Designing a minibinder against dCTP deaminase (dUMP-forming)

The surface this binder covers on dCTP deaminase (dUMP-forming) is a patch of strands bearing hydrophobic side chains and glutamates, bordered by largely polar loops. The 94-residue binder meets it with helices 2 and 3 and the loop between them. All structures and binding outcomes here are computed, and none has been measured.

Target: MVLSDRTIRELVSAGKIVIDPLNEADIQPASVDLHLDAKFLVFRNSRYPYIDVRQKQDLTELVVIEGDNPFILHPGEFVLASTLERVALPNDIVARLEGKSSLGRLGLLIHSTAGYVDPGWDGHLTMELSNVANLPITLYFGMKIGQLSFLRLSTPADNPYGSQKLSSKYQGQAEPTASRFYKDFER

Starting binder: RPTRAELERRQRRLFRRYKRLRRRAERLLARYPNISPFHRRIIRRIIRRVSRFIDFVERLADPSLVNRTNLNRDETEHNDHERLLAQVRAEIEQ

The predicted pose of the binder on its target:
Amino acid sequence: MVLSDRTIRELVSAGKIVIDPLNEADIQPASVDLHLDAKFLVFRNSRYPYIDVRQKQDLTELVVIEGDNPFILHPGEFVLASTLERVALPNDIVARLEGKSSLGRLGLLIHSTAGYVDPGWDGHLTMELSNVANLPITLYFGMKIGQLSFLRLSTPADNPYGSQKLSSKYQGQAEPTASRFYKDFER
Amino acid sequence: RPTRAELERRQRRLFRRYKRLRRRAERLLARYPNISPFHRRIIRRIIRRVSRFIDFVERLADPSLVNRTNLNRDETEHNDHERLLAQVRAEIEQ
């Protein structure tokens, strides 16, 4: 059952759903608008001739936009980004991250797989931004980038994502490998 | 903090480096008509990526799109492609 704005407000007020920051204007009839953070993982596409799914490869670099300066997403480019908002879900609610149709009509896709957020999740959400247009797309810190709808489970999850504290430690926009890669390259 | 003029000078210098890199990649294709399809694809990809940056700069009408973060990123991308082209050239010429 998809949650209405009334139920979303009730659960946020009760502390059962966390969305931080949250402005009243972001609450829509059946969803919550989410905004783009300043941090991007950019793929260093020339570092390797191809991606080998069997190998751990140092594929990305952190890029942080400053102030009102845009990030330029070029045609055919794929980057990882994060929501400005931290989202936490109880054990009986799953959420879906969806793009905005107005951005989709410009050729900006915000995920390439199912955008489900598991019950018990706590963290910022990673977005998989693709420019499928033939023109560069400007992206700005704090712009509306997507929306989150919520579904109540028939019963609470037996094994909620919240018990996966190791996943929470490694979630976010930057792969924690920057510190782990440092250790891997000590020779 | 860099001035607008300093950012624009940096962009102009980087644009010239991109054009030079494209010429080097194009000359490599012309010089070695018998390279493997694998190496040919990599060089053509470099040319495409570099050309899109050149086209973007040539069409740039909004100076706010020239900023330190994007210039740093564009320079890193140039250097990565330059390194990859040099590696491919060495493999072809061995």

Mutations are always in the binder. Each variant is made from, and compared with, the baseline, meaning the best design so far.

Q: Binder Asn67 in the loop touches target Asn69, while on helix 3 Arg68 pairs with target Glu66 and Leu84 rests against target Ser46. What does N67L/R68N/L84H do to predicted affinity?

A: It reduces it sharply, and no reliable binding arrangement emerges. Losing the salt bridge may contribute, but the three effects cannot be separated.

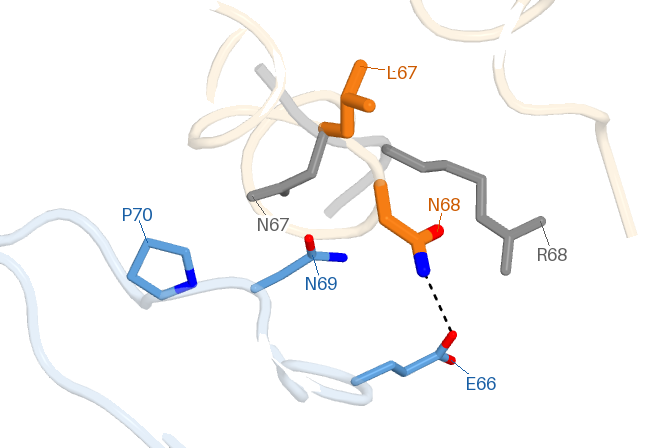
N67L and R68N near target Glu66, Asn69 and Pro70, with old side chains gray, new ones orange and target residues blue. Here and below, any dashes link polar atoms that lie close in one sampled model; only those that persist from model to model count as bonds in the text.

Q: Beside Arg68 and its salt bridge, binder Thr69 and Asn70 hydrogen-bond to the backbone of target Val64 and Pro70, respectively. Does R68H/T69N/N70I strengthen binding?

A: No, predicted binding gets much weaker, and the binder's placement becomes uncertain. Disturbing three neighboring polar contacts at once probably loosens the start of helix 3.

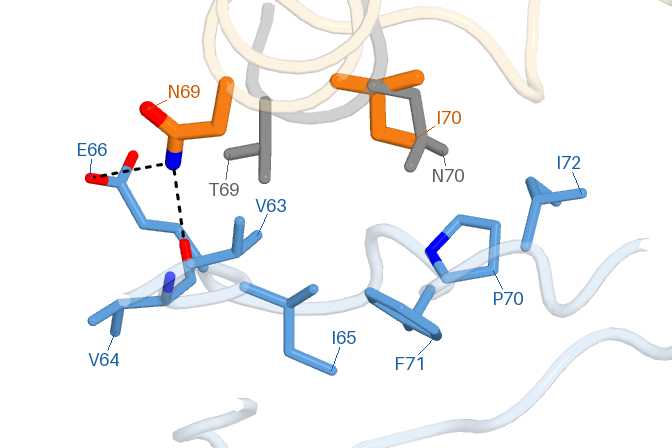
T69N and N70I near target Val64, Ile65 and Pro70.

Q: On binder helix 3, Thr69 bonds to target Val64 and touches Ile65, while His81 grazes target Ser46. With T69F/H81A, is predicted binding increased, decreased or unchanged?

A: Increased, and this becomes the baseline. Phe69 trades the hydrogen bond for contact with target Val64, Ile65, Glu66 and Asn69, while Ala81 stays marginal. Elsewhere, binder Asn70 and Glu77 gain hydrogen bonds to target Ile72 and Ser46. The helix may sit better, through either mutation.

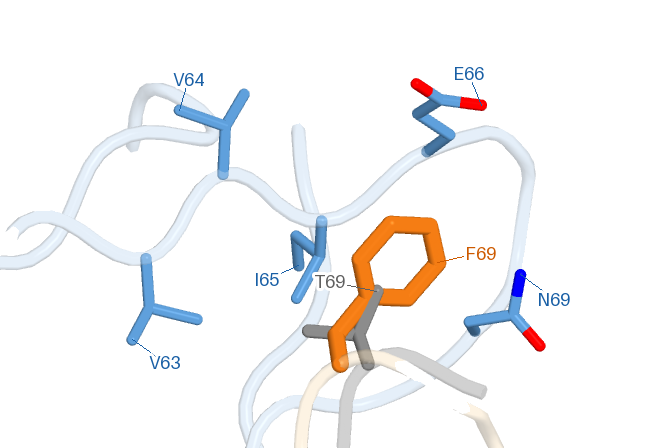
T69F near target Val64, Ile65, Glu66 and Asn69.

Q: Binder Phe15, on helix 1, has no lasting target contact. Is F15Y expected to enhance or reduce affinity?

A: It is expected to enhance it, and joins the baseline. Tyr15 adds a hydroxyl but also stays off the target, so contacts do not explain the gain.

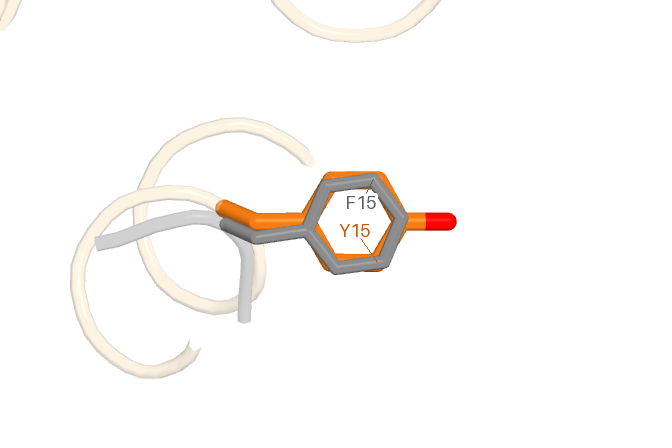
F15Y, with no target residue close enough to draw.

Q: Binder Lys19 also lies on helix 1, away from the interface. What does K19R do to predicted affinity?

A: It leaves it about the same, and the baseline stands. Arginine keeps the positive charge and likewise finds no target partner.

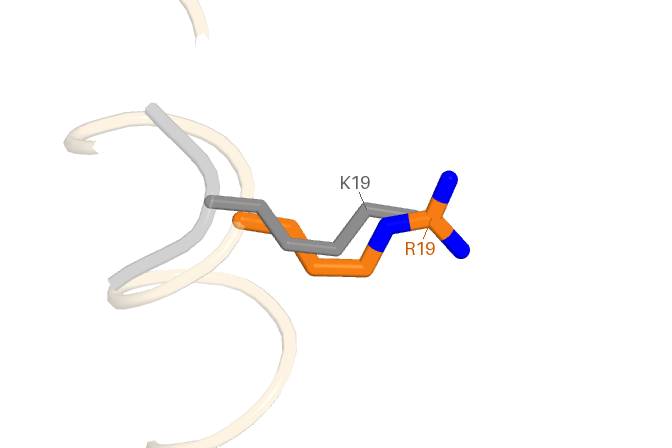
K19R, with no target residue close enough to draw.

Q: Binder Asn67 and Asn70 both bond to the backbone of target Pro70, and Phe69 covers target Val64 through Glu66. Does N67I/F69V/N70D strengthen binding?

A: No, modelled binding is far weaker, with no dependable placement. Neither isoleucine nor aspartate can donate a side-chain hydrogen bond as asparagine does, which is one plausible cause.

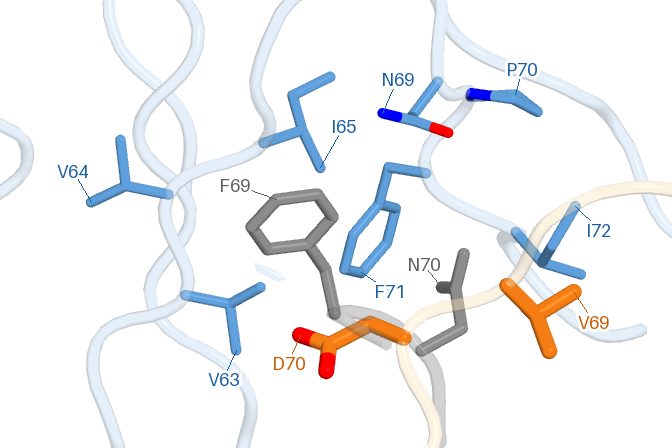
F69V and N70D overlaid on the earlier design's pose, near target Val64, Ile65, Pro70 and Ile72.

Q: Binder Arg49, on helix 2, bonds to target Asn45 and Ser46, while Asp74, on helix 3, scarcely reaches target His74. How should the predicted effect of R49E/D74Y on binding be classified?

A: Essentially unchanged, so the baseline stays. Glu49 hydrogen-bonds to target Asn45, and Tyr74 to target His74. The binder shifts, its Asn67 losing contact and its Arg68 switching from target Glu66 to Asp68, so gains and losses may cancel.

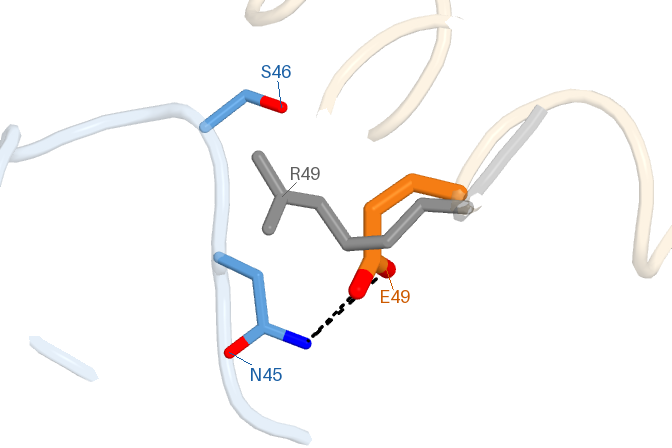
R49E near target Asn45 and Ser46.

Q: Binder Asp80, on helix 3, forms a salt bridge with target Arg44 and touches Ser46 and Arg47. Is D80N expected to enhance or reduce affinity?

A: It is expected to reduce it greatly. Asn80 only brushes those residues. Because asparagine is nearly the same size as aspartate, the negative charge is probably what matters beside these arginines.

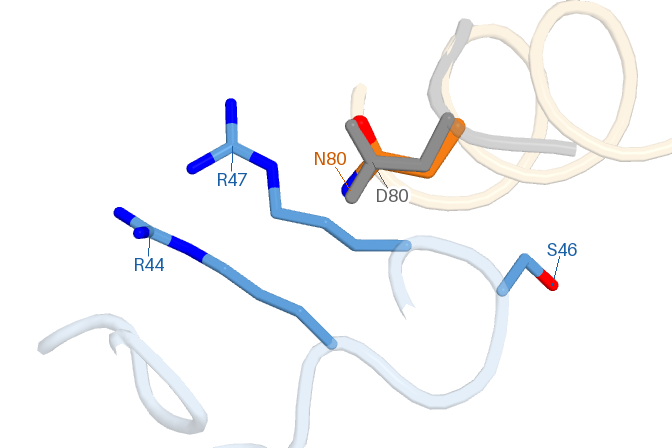
D80N near target Arg44, Ser46 and Arg47.

Q: Binder Arg73, on helix 3, lies against target Val42 and Phe71, bonds to the backbone of Ile72 and pairs with target Glu77. What does R73L do to predicted affinity?

A: It lowers it steeply, leaving no trustworthy model of the complex. Leucine offers neither polar interaction, and this baseline apparently cannot compensate.

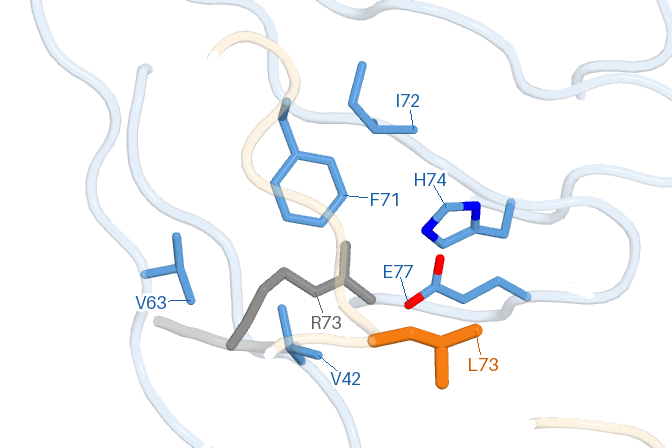
R73L overlaid on the earlier design's pose, near target Val42, Phe71, Ile72 and Glu77.

Q: Binder Arg49 contacts target Asn45 and Ser46, Phe69 spreads around target Ile65, and binder Glu77, on helix 3, bonds to target Ser46. Does R49E/F69A/E77Q strengthen binding?

A: Yes, predicted binding strengthens, and all three enter the baseline. Glu49 bonds to target Asn45, Gln77 to the backbone of target Phe43, and binder Arg45 to that of target Asn45. Ala69 still touches target Ile65, so the large ring seems dispensable, though no single mutation can be credited.

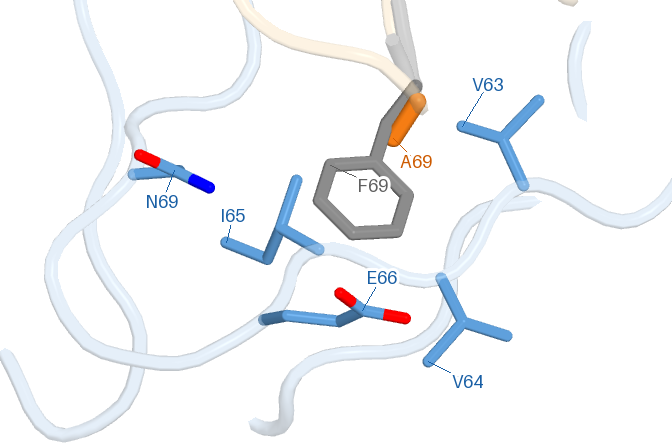
F69A near target Val64, Ile65 and Glu66.

Q: Binder Asp74 still only grazes target His74. With D74Y alone, is predicted binding increased, decreased or unchanged?

A: About unchanged, and the baseline holds. Tyr74 leans on target His74 and hydrogen-bonds to it, but binder Ala69, Asn70 and Gln77 each lose contact with a target group, perhaps offsetting that gain.

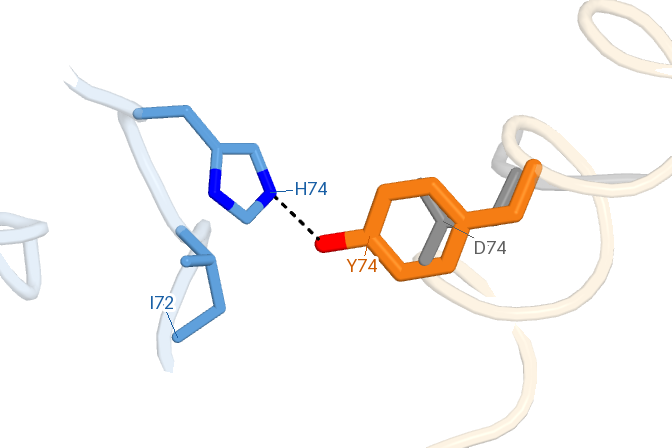
D74Y near target Ile72 and His74.

Q: Binder Arg45, on helix 2, and Asn67 bond to the backbone of target Asn45 and Pro70, and Leu84 touches target Ser46. Is R45Y/N67S/L84Q expected to enhance or reduce affinity?

A: It is expected to reduce it. Tyr45 and Gln84 bond to target Asn45 and Ser46, but Ser67 lacks the backbone bond and binder Glu49 lets go of target Asn45. The new bonds evidently fall short, though which mutation is responsible is unclear.

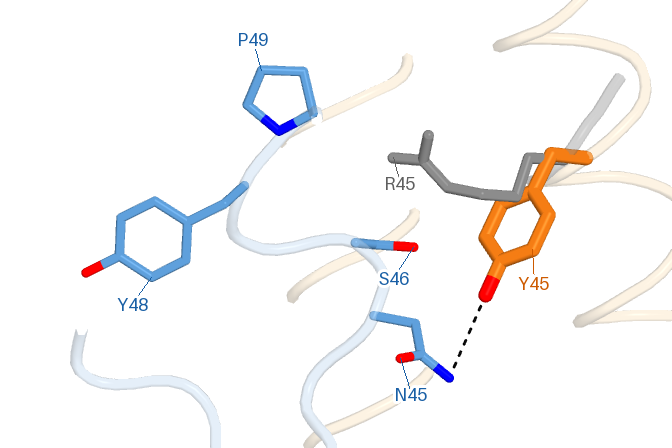
R45Y near target Asn45, Ser46, Tyr48 and Pro49.

Q: Along binder helix 3, Asn70 and Arg73 grip the target backbone at Pro70 and Ile72, Arg73 pairs with target Glu77, and Thr76 contacts target Arg44 and Glu61. What does N70M/R73L/T76H do to predicted affinity?

A: It leaves it roughly level, and is not adopted. Met70 lies against target Phe71 and Ile72, Leu73 against target Val42 and Val63, and His76 bonds to target Glu61. Since R73L alone fares badly in an earlier baseline, its companions may compensate, perhaps by replacing polar contacts with hydrophobic packing.

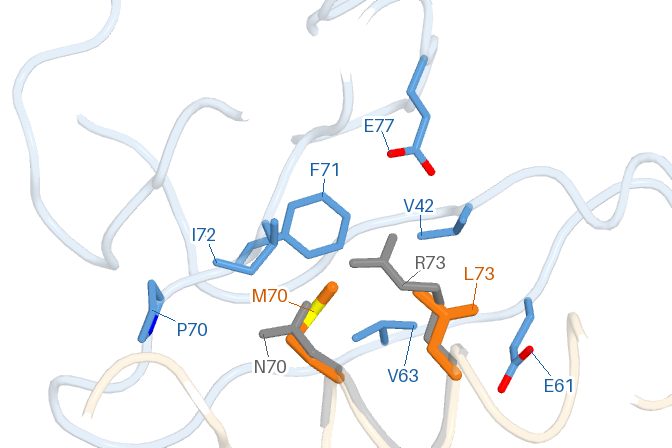
R73L and N70M near target Val42, Val63, Phe71 and Ile72.

Q: Binder Arg45 and Arg52, on helix 2, bond to the backbone of target Asn45 and Pro75, and Asn70 to that of target Pro70 and Ile72. Does R45A/R52A/N70Y strengthen binding?

A: No, computed binding weakens greatly. Ala45 loses the target, Ala52 hardly reaches target His74, and Tyr70 rests on target Ile72 and His74. That packing probably cannot repay the combined loss of backbone bonds.

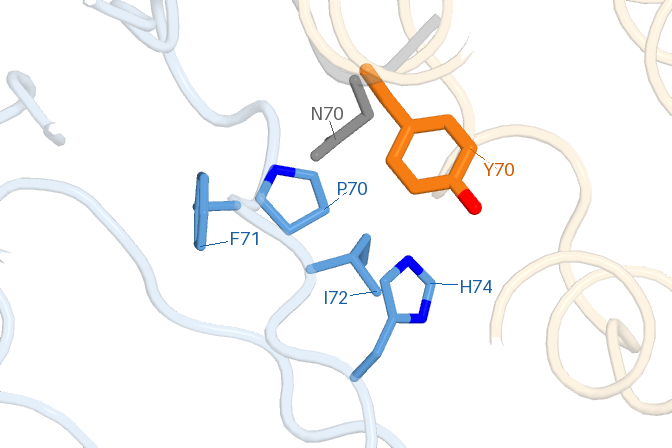
N70Y near target Pro70, Ile72 and His74.

Q: Binder Asn67 contacts target Asn69 and Pro70, while Arg83, on helix 3, sits near the like-charged target Arg44. How should the predicted effect of N67S/R83Y on binding be classified?

A: Roughly unchanged, so neither is kept. Tyr83 makes no lasting contact, Ser67 retains only target Asn69, and binder Glu49 loses target Asn45. Relief of charge repulsion may balance these losses.

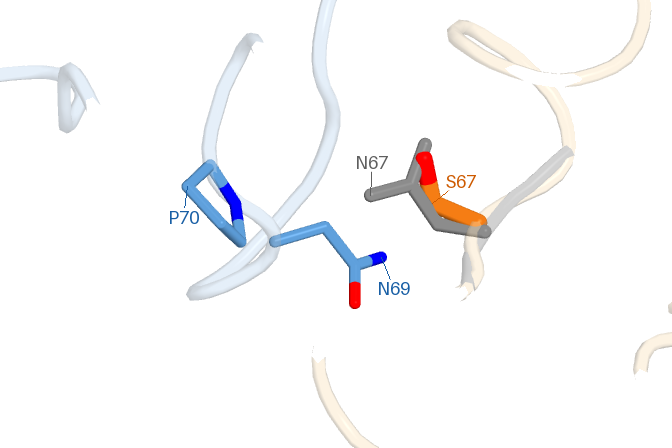
N67S near target Asn69 and Pro70.

Q: Binder Gln11, on helix 1, and Val57, on helix 2, have no persistent target contact, and Asp74 skims target His74. Is Q11H/V57A/D74Y expected to enhance or reduce affinity?

A: It is expected to enhance it, and becomes the baseline. Tyr74 again bonds to target His74, and binder Glu49 gains a bond to target Ser46, while binder Asn70 and Gln77 lose theirs to target Ile72 and Phe43. Because D74Y alone is neutral, His11 or Ala57 probably contributes, though neither touches the target and contacts do not show how.

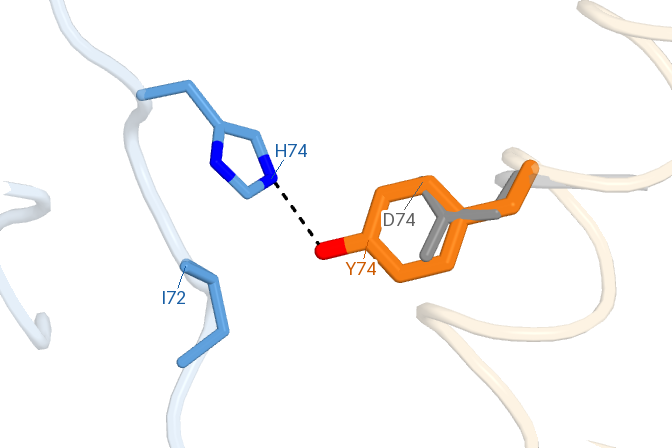
D74Y beside target Ile72 and His74.

This last variant is the best overall, predicted to bind far better than the start. It carries Q11H/F15Y/R49E/V57A/T69A/D74Y/E77Q/H81A.

Final binder: RPTRAELERRHRRLYRRYKRLRRRAERLLARYPNISPFHRRIIRRIIREVSRFIDFAERLADPSLVNRANLNRYETQHNDAERLLAQVRAEIEQ

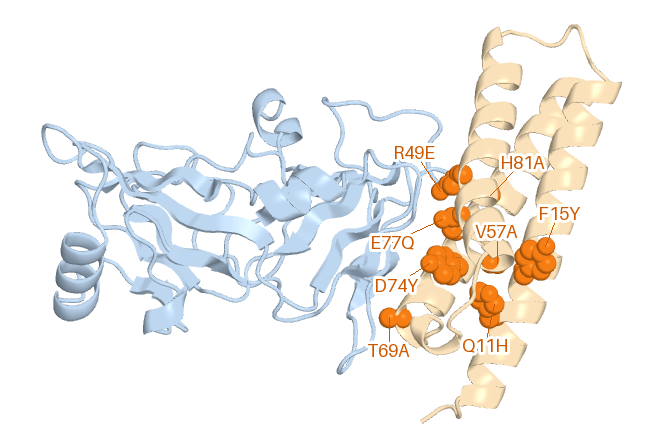
The final complex, with the target pale blue, the binder pale orange and side chains that differ from the start as orange spheres.

The predictions favor a binder anchored through helix 3. The clearest preferences are a negative charge at binder position 80, facing target Arg44, and arginine at 73, spanning target Val42, Val63 and Phe71 to reach target Glu77. Leucine at 73 is tolerated only in the variant that also has Met70 and His76.

Less directly, they favor hydrogen-bond donors for the target backbone at binder positions 52, 67 and 70, and arginine at 68 near target Glu66. Binder Phe56, never varied, covers target Ile72, His74 and Pro136. Binder position 69 accepts a small or large hydrophobic side chain against target Ile65, and polar residues at 45 and 49 suit the target loop around Asn45.

The predictions argue against neutralizing binder Asp80, replacing Arg73 with leucine alone, or removing several backbone bonds without compensation. An added contact does not by itself promise better predicted binding, and positions away from the interface are worth exploring.